The starting design is a 76-residue minibinder that lays two helices against D-ribose pyranase from the Terrabacteria group. Every structure here is predicted, and every effect on binding comes from a model's assessment of the interface, not from measurement.

Target sequence: MLKTGILNPDLLDGLARLGHTDTVVIADCGLPLPAGARVVDLTLVRGVPTFEQVLRAVGEAIVVESVTIADEARGTAPERLVAEALSDAPVQSVSHERLKQQLPHAKLIVRTGEATPYANAILRCGVDF

Starting binder sequence: SNNMSRYEREDLILAMYMAAMEALFQEYEKYRKKYENELKSGKISKKEYERKMAALKAKMRAIKREIRRAYKILLQ

Binder helix 1 runs from a salt bridge between its E10 and target R74, past the strand carrying target E65, to the loops bearing target H20 and V127. Binder helix 2 gathers K57, M60, R61 and K64 around the target's last residue, F129, and continues to target S87 and D88. Each variant is made from the baseline, the best design so far, and substitutions are always in the binder.

## Variant 1: positions 24 and 68

This variant combines L to D at position 24 with R to M at position 68. L24 rests against target F129, while R68 hydrogen-bonds to the backbone of target V64 and D88. The pair is predicted to be neutral, so the baseline stays. D24 only grazes target F129, and M68 lies against target D88 without the hydrogen bonds. Either the lost contacts matter little or the substitutions offset each other.

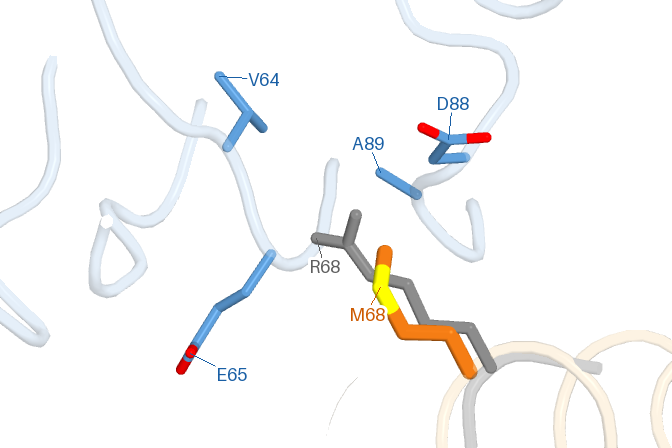
R to M at position 68, with the old side chain in gray, the new one in orange, and target V64, E65, D88 and A89 in blue. Each close-up shows one of several predicted models, with close polar atoms joined by dashes; the text follows the consensus of the predictions, so the two can differ.

## Variant 2: position 21

M to N at position 21 alters a helix 1 residue lying against target E65. The modelled interaction is essentially unchanged. N21 keeps that contact, and a salt bridge appears between binder D11 and target R98 without evident benefit. Methionine seems not to be required here.

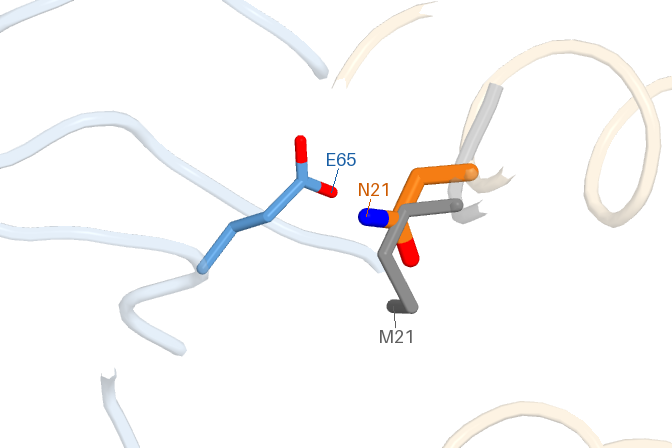
M to N at position 21, beside target E65.

## Variant 3: positions 7 and 28

Y to K at position 7 comes with Y to W at position 28. These helix 1 tyrosines only brush target R74 and F129, respectively. The result is a predicted gain, and both substitutions enter the baseline. K7 forms a salt bridge with target D71 and a hydrogen bond to the backbone of target S93, while the larger ring of W28 settles against target F129. Either could account for the gain.

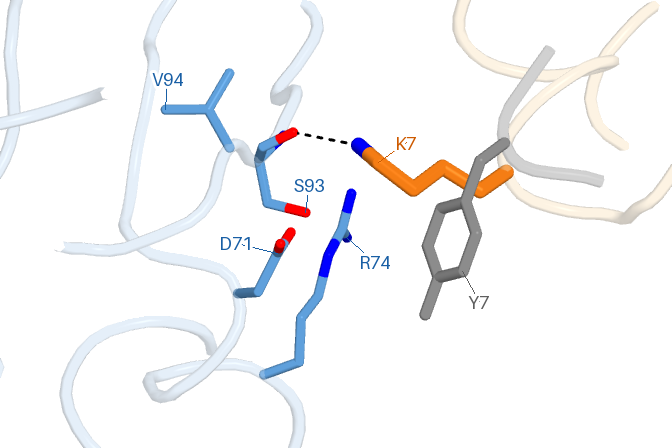
Y to K at position 7, with target D71, R74 and S93.

## Variant 4: position 61

R to W at position 61 replaces a helix 2 arginine that, in this baseline, both leans on target F129 and hydrogen-bonds to its backbone. The variant is less likely to bind, by the model. W61 keeps the packing but not the bond, and binder R68 loses its bond to target V64. Arginine probably suits the target's chain end by offering a positive, hydrogen-bonding tip on a flexible stem.

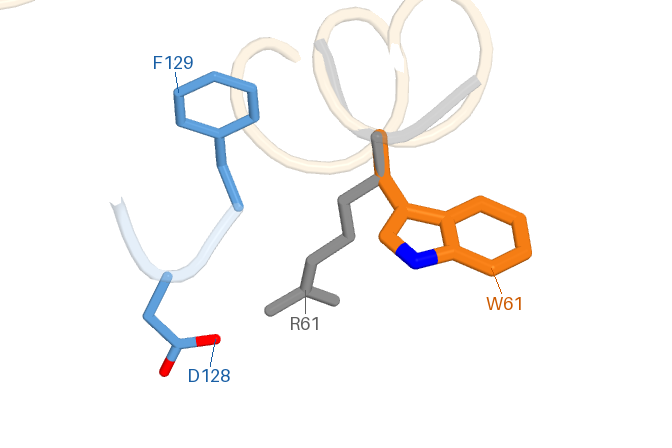
R to W at position 61, with target D128 and F129.

## Variant 5: position 64

In helix 2, K to I at position 64 removes a lysine that touches target F129 and bonds to the backbone of target V127. The score barely moves. I64 still meets target F129, but the hydrogen bond is gone, as is the one from binder R68 to target V64. Nonpolar contact may be enough at this position.

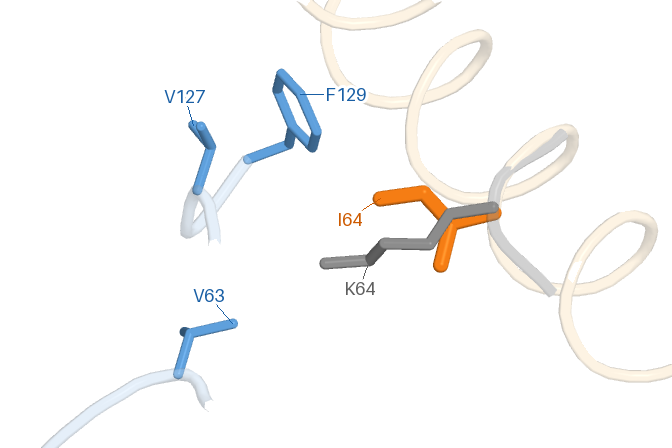
K to I at position 64, among target V63, V127 and F129.

## Variant 6: position 61

R to D at position 61 reverses the charge of the arginine that holds target F129 by packing and a backbone hydrogen bond. The modelled interaction gets weaker. D61 hardly reaches that residue, although binder K57 picks up a bond to its backbone. A short acid is probably a poor partner for the target's terminal carboxylate.

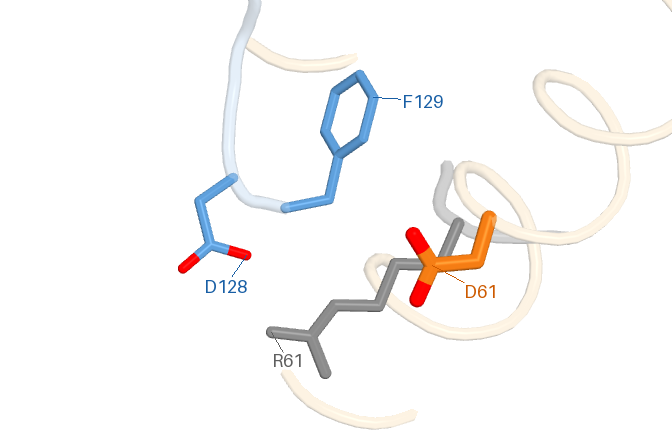
R to D at position 61, near target D128 and F129.

## Variant 7: position 25

F to N at position 25 takes away a helix 1 ring that covers target H20 and V127. This is predicted to be deleterious. N25 touches and hydrogen-bonds to target H20 but leaves target V127, which binder W28 now contacts. Binder Y17 also loses its packing on target E65, and binder K64 its bond to target V127. The new polar contact apparently cannot make up for the lost nonpolar cover.

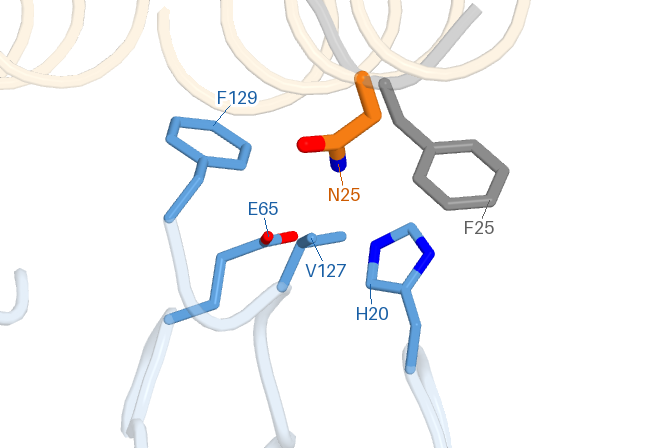
F to N at position 25, with target H20, E65, V127 and F129.

## Variant 8: position 25

F to L at position 25 puts an aliphatic side chain where the ring meets target H20 and V127. The variant is inferior by the score. L25 reaches both residues, so the contacts alone do not explain the loss.

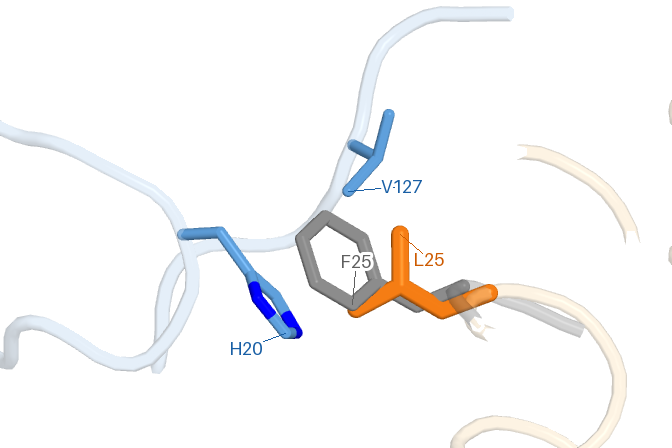
F to L at position 25, beside target H20 and V127.

## Variant 9: position 25

F to V at position 25 trades the same ring over target H20 and V127 for a small, branched side chain. By the model, binding is about as likely as before, and F25 stays. V25 keeps both contacts, binder M18 gains one with target E65, and binder R68 loses its bond to target V64. Since valine is tolerated and leucine is not, shape may matter more than size.

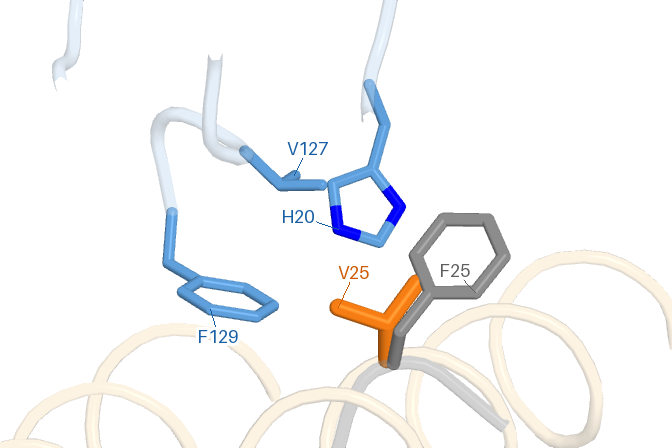
F to V at position 25, with target H20, V127 and F129.

## Variant 10: position 28

W to Q at position 28 exchanges the indole lying against target F129 for a flexible amide. The predicted loss is large. The model cannot place the binder reliably, so there are no new contacts to read. This suggests that an aromatic surface beside target F129 helps anchor the binder.

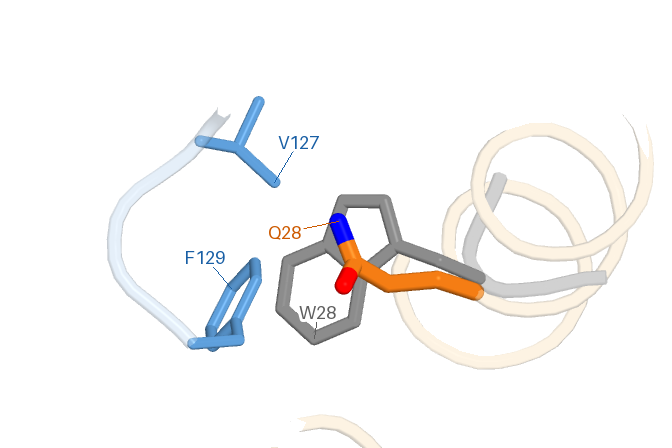
W to Q at position 28, with target V127 and F129.

## Variant 11: position 25

F to Y at position 25 adds a hydroxyl to the ring contacting target H20 and V127. The substitution is predicted to be neutral and is not carried forward. Y25 covers the same residues, though binder R68 loses its bond to target V64. The ring presumably does the same job with or without the hydroxyl.

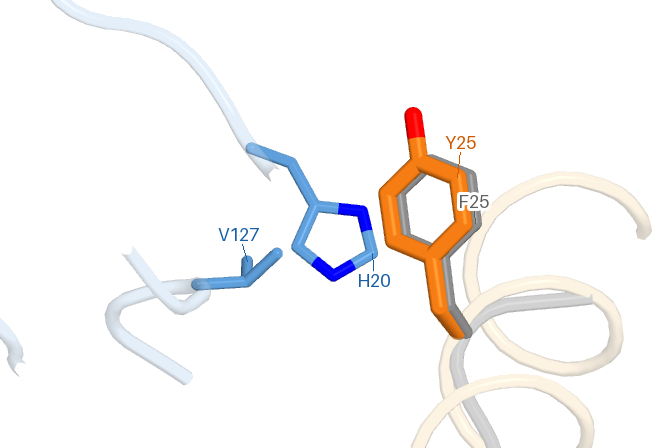
F to Y at position 25, next to target H20 and V127.

## Variant 12: positions 25 and 61

Here F to L at position 25 joins R to L at position 61, affecting the ring on target H20 and V127 and the arginine bonded to target F129. The modelled interaction gets much weaker, and no dependable binding arrangement emerges. L25 alone costs less, so replacing R61 probably compounds the damage at this end of the interface.

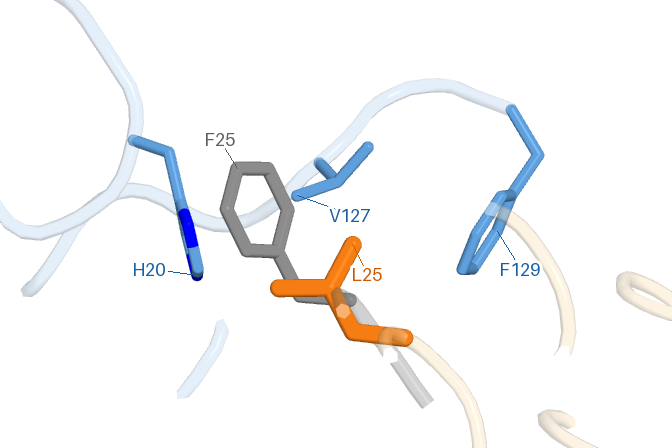
F to L at position 25, with target H20, V127 and F129.

## Variant 13: position 21

M to V at position 21 shortens the side chain resting on target E65. There is no clear predicted gain or loss. V21 keeps the contact, binder M18 joins it, and binder Y17 trades packing on target E65 for a hydrogen bond. Binder E22 gains a bond to target H20, while binder K64 loses its own to target V127. These adjustments may cancel out.

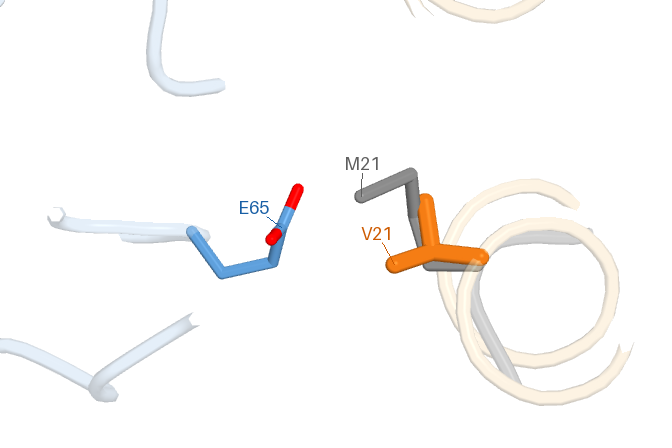
M to V at position 21, beside target E65.

## Variant 14: positions 24 and 61

L to V at position 24 and R to L at position 61 both change residues that flank target F129. The combination is predicted to be deleterious. V24 nearly loses touch with that target residue, and L61 packs without the backbone bond. Binder F25 and K64 make new contacts with target F129, but binder R68 loses its backbone bonds to target V64 and D88. The result fits a preference for arginine at 61, though neither substitution is isolated.

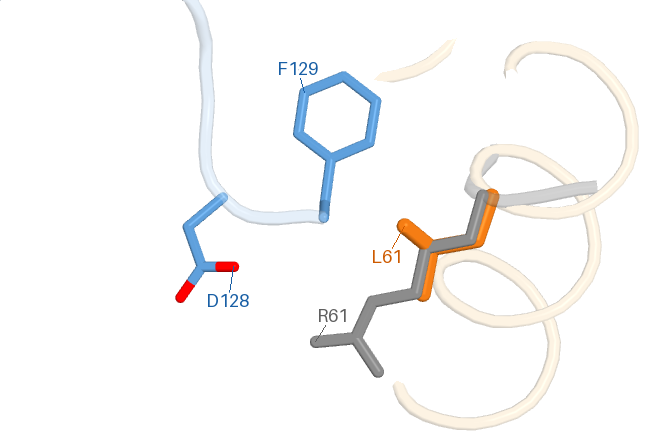
R to L at position 61, with target D128 and F129.

## Variant 15: position 68

R to L at position 68 replaces the helix 2 arginine that bonds to the backbone of target V64 and D88. The variant is superior by the score and becomes the baseline. L68 sits against target D88 and P90, while binder L14 leaves target P90 and binder K64 loses its bond to target V127. A compact hydrophobe probably suits the proline ring, and the arginine's bond to target V64, absent in several neutral variants, seems to have been worth little.

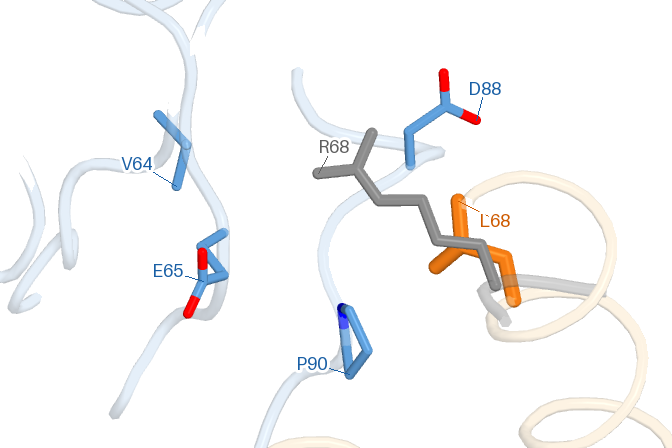
R to L at position 68, among target V64, E65, D88 and P90.

## Variant 16: positions 17 and 57

Y to R at position 17 is paired with K to F at position 57. Y17 spans target E65 and P90 and bonds to the former's backbone, while K57 borders target F129. The variant is far less likely to bind, by the model, and its placement is too uncertain to interpret. Losing the central tyrosine is a plausible cause, but F57 could also be responsible.

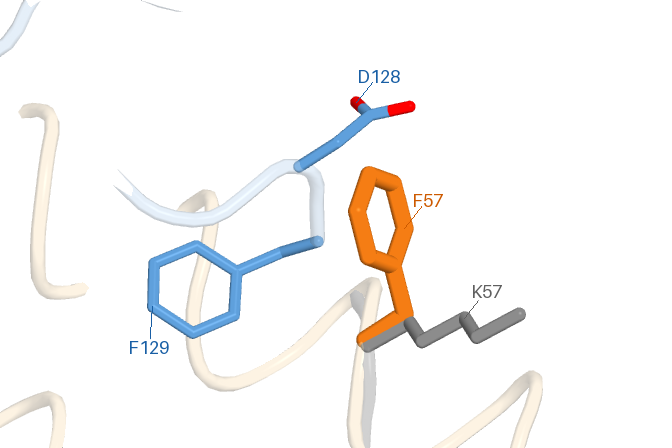
K to F at position 57, with the variant laid onto the earlier design's pose beside target D128 and F129.

## Variant 17: position 14

L to F at position 14 enlarges a helix 1 residue that now touches only target Q92. The predicted gain is large, and F14 joins the baseline. Its ring contacts target S66, P90, V91 and Q92, and binder K7 adds packing against target S93. The broad, flat side chain appears to cover a patch across the target's strands that leucine leaves open.

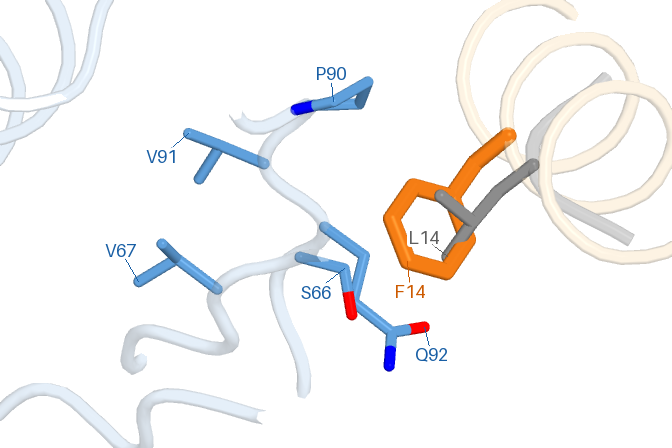
L to F at position 14, with target S66, V67, P90, V91 and Q92.

## What the target wants

The best design is variant 17, which carries K7, F14, W28 and L68 and is far more likely to bind than the start, by the model.

Final binder sequence: SNNMSRKEREDLIFAMYMAAMEALFQEWEKYRKKYENELKSGKISKKEYERKMAALKAKMRAIKREILRAYKILLQ

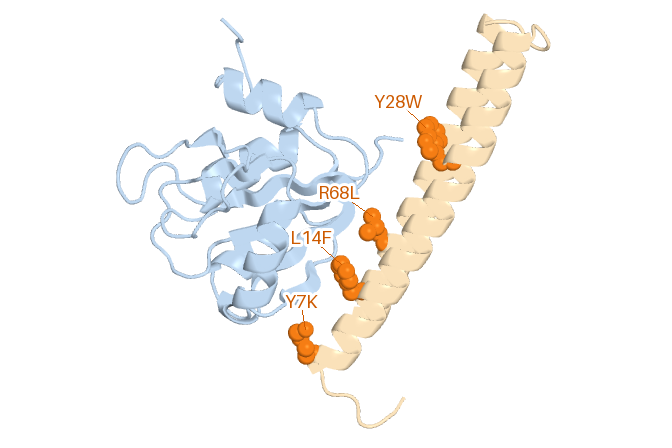
The final complex, with the target in pale blue, the binder in pale orange and the side chains that differ from the start as orange spheres.

The predictions favor a binder that covers two patches. Around target P90 and the adjoining strands, they prefer an aromatic ring at position 14 and a compact hydrophobe at 68, alongside binder Y17 and Y71. Around target F129, they prefer tryptophan at 28 and arginine at 61, which supplies both packing and a backbone hydrogen bond. Nearby, position 25 accepts phenylalanine, tyrosine or valine against target H20 and V127.

Salt bridges from binder K7, E10 and K72 to target D71, R74 and D88, respectively, complete the modelled interface, though none is tested alone. Positions 21 and 64 tolerate the substitutions tried. The predictions argue against glutamine at 28, asparagine or leucine at 25, giving up arginine at 61, and combining arginine at 17 with phenylalanine at 57.